The starting design is an 89-residue helical minibinder against the truncated hemoglobin GlbN of Mycobacterium tuberculosis. Its largely hydrophobic second helix lies among the target's nonpolar side chains, while helices 1 and 3 add packing and salt bridges.

Target sequence: MGLLSRLRKREPISIYDKIGGHEAIEVVVEDFYVRVLADDQLSAFFSGTNMSRLKGKQVEFFAAALGGPEPYTGAPMKQVHQGRGITMHHFSLVAGHLADALTAAGVPSETITEILGVIAPLAVDVTSGESTTAPV

Starting binder: MKESRRKYARAVRFILRIYRRKNGGNEGSEEFIFLIGLLILGPIFLAAASDDEEERRETAKRFIKAAFEEFSDYLSEEEKEEFERRFLR

In silico complex, binder last:
Amino acid sequence: MGLLSRLRKREPISIYDKIGGHEAIEVVVEDFYVRVLADDQLSAFFSGTNMSRLKGKQVEFFAAALGGPEPYTGAPMKQVHQGRGITMHHFSLVAGHLADALTAAGVPSETITEILGVIAPLAVDVTSGESTTAPV
Amino acid sequence: MKESRRKYARAVRFILRIYRRKNGGNEGSEEFIFLIGLLILGPIFLAAASDDEEERRETAKRFIKAAFEEFSDYLSEEEKEEFERRFLR
């Protein structure tokens, strides 16, 4: 539901509408994954992944969470047992692609730094330090 | 101002740690990749969401609740109660 339609109905403007609705969310999600998938050092992690479904579910997730009009109904995710360790190097590549996508979207450098600071601790939870325990 | 993004990140990390433990390091699954995407992309949308602290906090709570609902099948009743107490209360 667009801004003009909501104003005609006198509904409160959601955060979803304030940031540009479904299209704005799609642009961010698409640009991030285009960069990640084009990186030969990262693309193998997505082998066998239905990227349209993954991106679609993430767009639906954020749209609903921001107060968008559609319920989150995302298709079930495929469960495949596949042990591949994400290294610190891989995490650094992903962070770089995120920073590039945010820069391309016009996000101020201070905000980019702040976002990266929030995700940096994830390295402990997602990198190959966990593969030394998981494969066994 | 950035506290809401940190709380969101901690909530999704809670789920991620449990998911990894119970699935034997199934790090290539679509579910794992989806969780990583939430952690990486969520702070962007929270930063864009509002200048109003109350609205930012409410939005983060919605993100946390949505992540909880998506992955609740991987949580025991005890883990669900702990998650709710720490992140949704």
């Amino acid at each position: 539901m667009g801004l003009l339609s909501r104003l005609r109905k006198r509904e409160p403007i959601s955060i979803y509408d304030k940031i540009g609705g479904h299209e704005a969310i799609e642009v961010v999600v698409e640009d991030f994954y285009v960069r990640v998938l084009a990186d030969d050092q990262l693309s193998a992690f997505f082998s066998g992944t239905n990227m349209s479904r993954l991106k679609g579910k993430q767009v639906e997730f954020f749209a609903a969470a921001l107060g968008g009009p559609e319920p989150y109904t995302g298709a079930p995710m495929k469960q495949v047992h596949q042990g591949r360790g994400i290294t610190m190097h891989h995490f650094s590549l992903v962070a770089g692609h995120l920073a590039d996508a945010l820069t391309a979207a016009g996000v101020p450098s201070e905000t980019i730094t702040e976002i990266l600071g929030v995700i940096a601790p994830l390295a402990v939870d997602v990198t190959s330090g966990e593969s030394t325990t998981a494969p066994v | 101002m950035k506290e809401s993004r940190r709380k969101y990140a901690r909530a999704v990390r809670f789920i991620l740690r449990i998911y990894r433990r119970k699935n034997g390091g199934n790090e290539g699954s679509e579910e794992f990749i989806f969780l990583i995407g939430l952690l990486i992309l969520g702070p962007i949308f929270l930063a864009a969401a509002s200048d109003d602290e109350e609205e930012r906090r409410e939005t983060a709570k919605r993100f946390i609740k949505a992540a909880f609902e998506e992955f609740s099948d991987y949580l025991s009743e005890e883990e669900k109660e702990e998650f709710e107490r720490r992140f949704l209360r």

Every structure and binding outcome here comes from computation rather than experiment. Mutations are always in the binder, and each variant is built from and compared with the reference, the best design so far.

## Variant 1

Problem: Say whether A66L with S72K raises predicted binding.

Solution: It does, and this variant becomes the reference. In helix 3, A66 touches only target F61, whereas leucine also reaches A64, A65 and Y72. Binder position 72 makes no lasting contact either way, so the wider packing is the likelier cause, though neither mutation is tested alone.

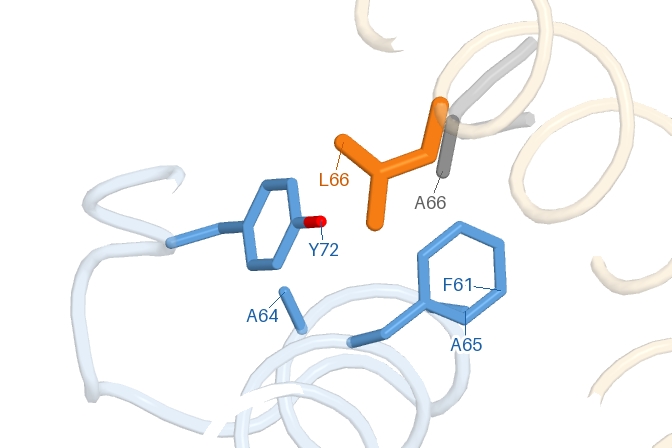
A66L beside target F61, A64, A65 and Y72, with the old side chain gray, the new one orange and target residues blue. Dashes in these pictures mark polar contacts in a single prediction; only those that persist from model to model count as bonds in the text.

## Variant 2

Problem: Do R13L and F63M reduce the binder's predicted affinity?

Solution: No, they leave it about as is, and the reference stays. In helix 1, L13 still touches target D125 but gives up arginine's salt bridge to it and the contact with L122. In helix 3, M63 keeps target F62 and A65 but loses L66. New contacts elsewhere may offset these losses.

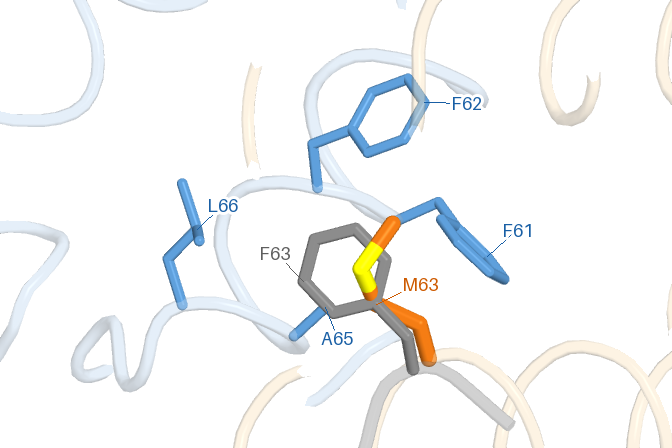
F63M beside target F61, F62, A65 and L66.

## Variant 3

Problem: Would swapping the reference for a variant with N26T and E30W improve modelled binding?

Solution: No, it is a setback, and both are dropped. Loop residue T26 gains a backbone hydrogen bond to target G85. In helix 2, W30 rests against target L54, K57 and M77, but forfeits glutamate's salt bridge to R53 and hydrogen bond to the K78 backbone. Those polar links may be worth more than the added bulk.

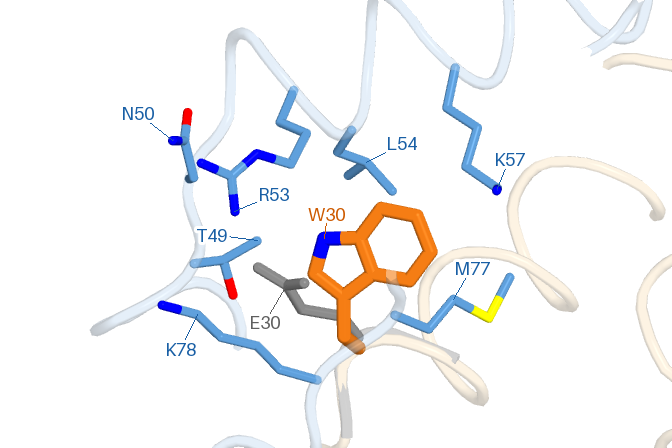
E30W among target R53, L54, K57, M77 and K78.

## Variant 4

Problem: Would N23Y and I44V help or hurt the predicted interaction?

Solution: They help, and both are carried forward. In helix 2, the smaller valine keeps target L98 and L102 and adds I115. Loop position 23 has no stable partner before or after. So modest a change in contacts does not reveal which mutation matters.

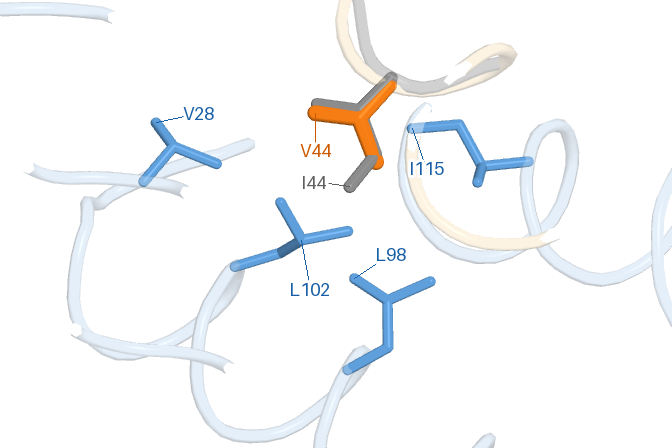
I44V among target V28, L98, L102 and I115.

## Variant 5

Problem: Say whether A48I raises computed binding.

Solution: It doesn't; the prediction is flat and the reference stands. This helix 2 alanine only grazes target I15 and I19, and isoleucine merely brushes I19. Extra hydrophobic surface presumably earns little without a close fit.

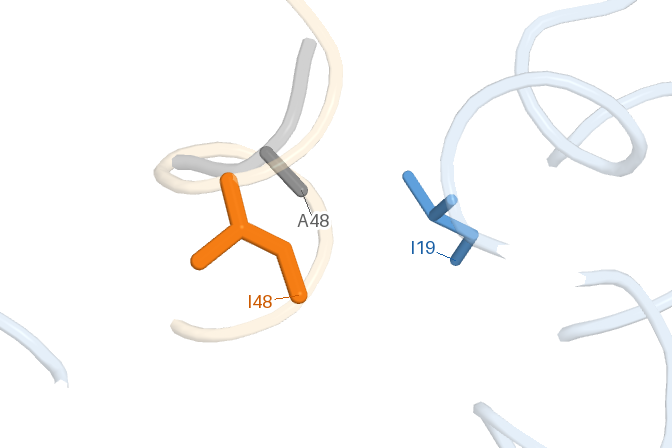
A48I near target I19.

## Variant 6

Problem: Do A9M, N26A and K61R reduce the expected affinity?

Solution: No, they raise it slightly, and all three join the reference. In helix 1, methionine trades alanine's contact with target L122 for V118 and I119, a nonpolar patch that plausibly suits a long, flexible side chain. Loop position 26 lets go of target Q82, and position 61 in helix 3 remains unengaged. The credit belongs to the set.

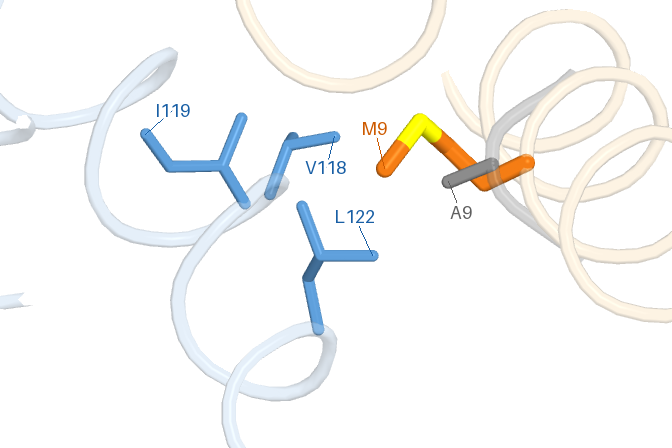
A9M beside target V118, I119 and L122.

## Variant 7

Problem: Would adopting L39F improve predicted binding?

Solution: No, it is a step back, so leucine stays. L39 in helix 2 sits against target L122, and phenylalanine reaches V126 as well. Meanwhile, binder R5 loses target V118, and binder R13 loses its hydrogen bond to the target's P121 backbone. The larger ring may be nudging helix 1 out of place.

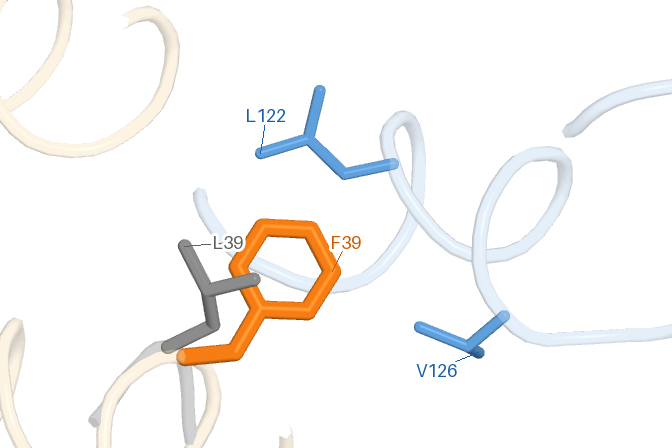
L39F beside target L122 and V126.

## Variant 8

Problem: Would E58R, F63M and E84R help or hurt the modelled interaction?

Solution: Neither, really, and none is kept. Positions 58 in helix 3 and 84 in helix 4 have no persistent target contact with either charge. M63 exchanges target L66 for F61 while holding F62 and A65, apparently an even hydrophobic trade.

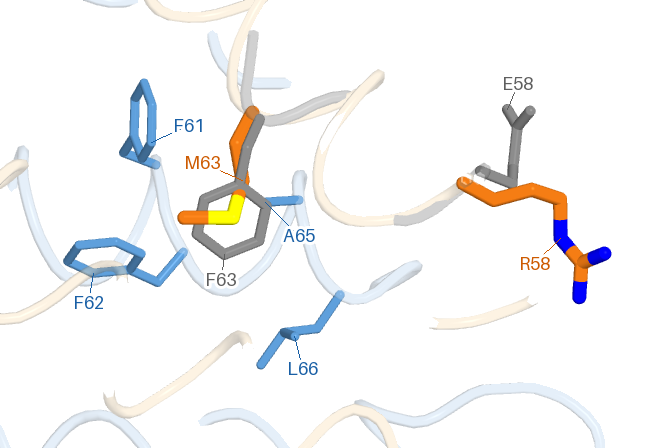
F63M and E58R, shown with target F61, F62, A65 and L66.

## Variant 9

Problem: Say whether D52S with F63M raises predicted binding.

Solution: It doesn't; the result is level and the reference is unchanged. Loop position 52 does not engage the target as either residue, and M63 again swaps target L66 for F61. Three neutral variants with different companion mutations suggest that methionine is tolerated here.

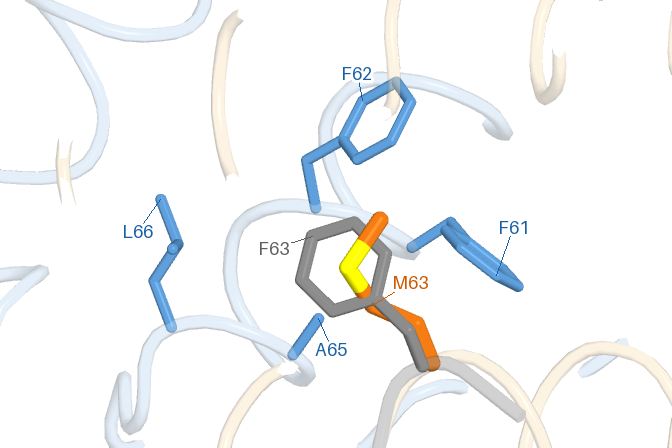
F63M near target F61, F62, A65 and L66.

## Variant 10

Problem: Do L16R, R20Y and P43H reduce computed affinity?

Solution: Yes, sharply, and all are discarded. In helix 1, R16 keeps leucine's contact with target D125, adding a hydrogen bond to its backbone and packing with V126. Y20, however, loses arginine's hydrogen bonds to the target backbone at D125 and T127. In helix 2, proline's contacts with target V118 and I119 give way to histidine's with V118 and L122. The lost bonds or a polar ring in nonpolar surroundings could each contribute.

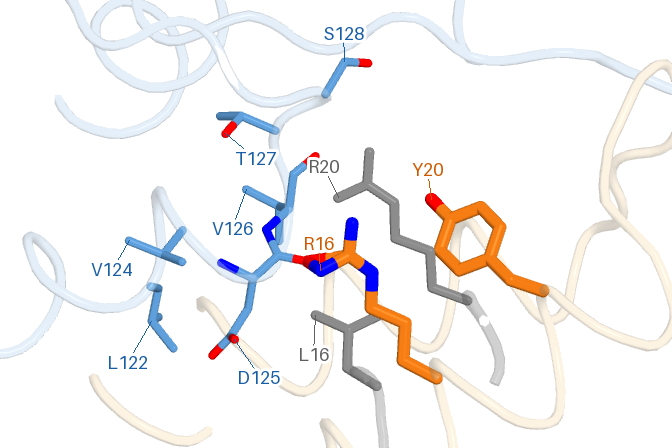
L16R and R20Y beside target D125, V126 and T127.

## Variant 11

Problem: Would switching to a variant with E27H, I33W and G42L improve expected binding?

Solution: No, it is a lateral move, so the reference holds. In helix 2, W33 keeps target F46, loses L54 and gains F45, I86 and V94, while L42 settles against target F62, which glycine only skims. Loop position 27 gives up its packing with target I86, and helix 1 loses some contacts. Gains and losses may cancel.

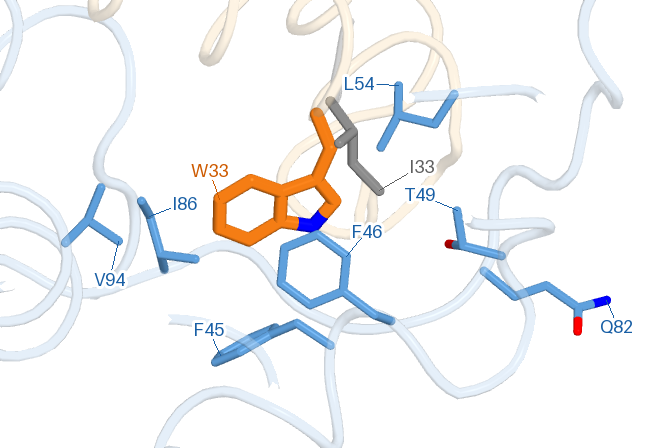
I33W among target F45, F46, L54, I86 and V94.

## Variant 12

Problem: Would I40L help or hurt the predicted interaction?

Solution: It helps slightly and enters the reference. In helix 2, isoleucine touches target F32, V94, L98 and L122, whereas leucine touches I119. Elsewhere, binder Y23 and A26 meet target H81. The local contacts do not explain the gain, though moving the side chain's branch point may let the binder settle differently.

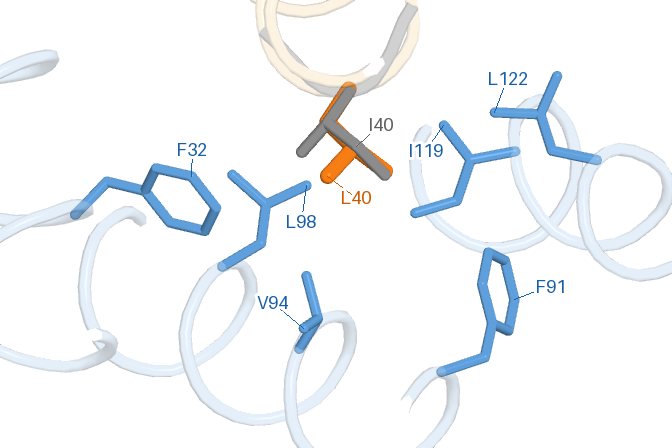
I40L among target F32, V94, L98, I119 and L122.

## Variant 13

Problem: Say whether R13L with I33L raises modelled binding.

Solution: It doesn't; it lowers it, and neither is kept. In helix 1, L13 loses the salt bridge to target D125 and the hydrogen bond to the P121 backbone. In helix 2, L33 retains target F46 but loses T49 and L54. R13L is tolerated in variant 2, which casts suspicion on I33L, but the reference has since changed and either could be responsible.

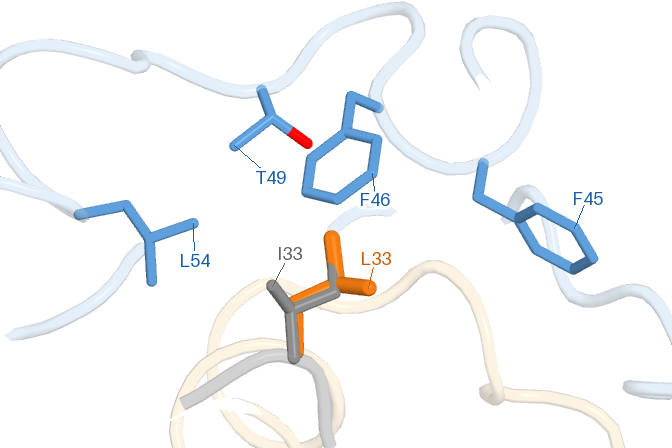
I33L beside target F45, F46, T49 and L54.

## Variant 14

Problem: Do R5Q and V44I reduce predicted affinity?

Solution: No, it stays about the same, and the reference is retained. In helix 1, Q5 loses arginine's salt bridge to target E114 and its packing with V118, which binder M1 now touches. In helix 2, either residue at 44 meets target L102 and I115. Unless the effects cancel, both positions are forgiving, a caution against crediting valine alone for variant 4.

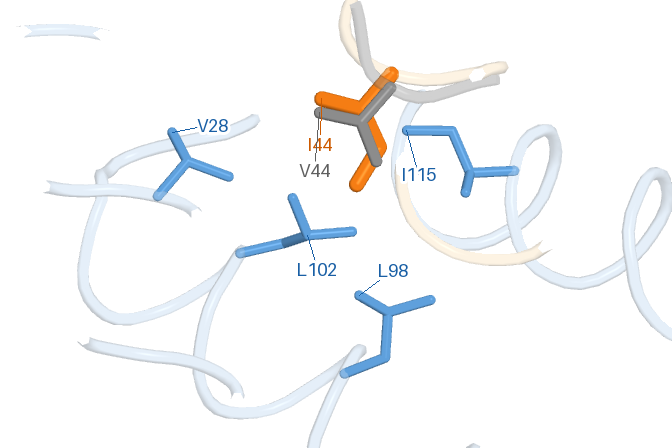
V44I among target V28, L98, L102 and I115.

## What the target wants

The best design is variant 12, which carries A9M, N23Y, N26A, I40L, I44V, K61R, A66L and S72K. It is predicted to bind far better than the start, with a confidently modelled interface.

Final binder: MKESRRKYMRAVRFILRIYRRKYGGAEGSEEFIFLIGLLLLGPVFLAAASDDEEERRETARRFIKLAFEEFKDYLSEEEKEEFERRFLR

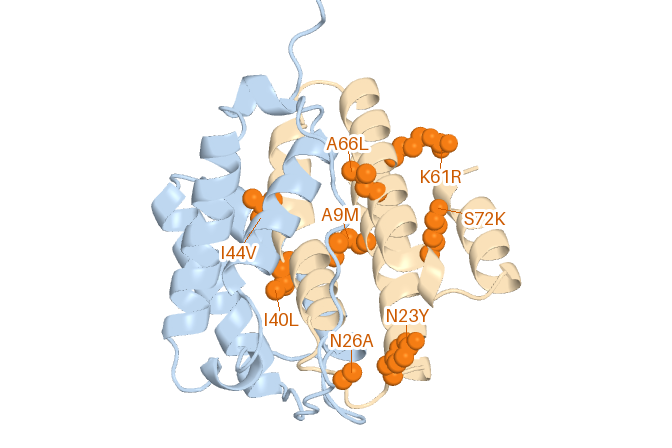
The final complex, with the target pale blue, the binder pale orange and side chains that differ from the start as orange spheres.

The predictions favor a hydrophobic helix 2, with binder F34, L38, L41 and F45 packed around target F32, F61 and F62, although these four are never varied. Shape matters nearby: leucine is preferred over phenylalanine at 39 and narrowly over isoleucine at 40. Isoleucine serves well at 33, and 44 appears to accept valine or isoleucine. On the flanking helices, the favored designs carry methionine at 9 and leucine at 66, while 63 tolerates phenylalanine or methionine.

Around this core, the predictions favor keeping binder E30 paired with target R53, and binder R13 and R20 near target D125, though that evidence comes from combined mutations. They discourage an aromatic replacement at 39, and more tentatively aromatics at 20 and 30 or histidine at 43. Extra bulk at 48 and charge changes at 52, 58 and 84 show no computed benefit.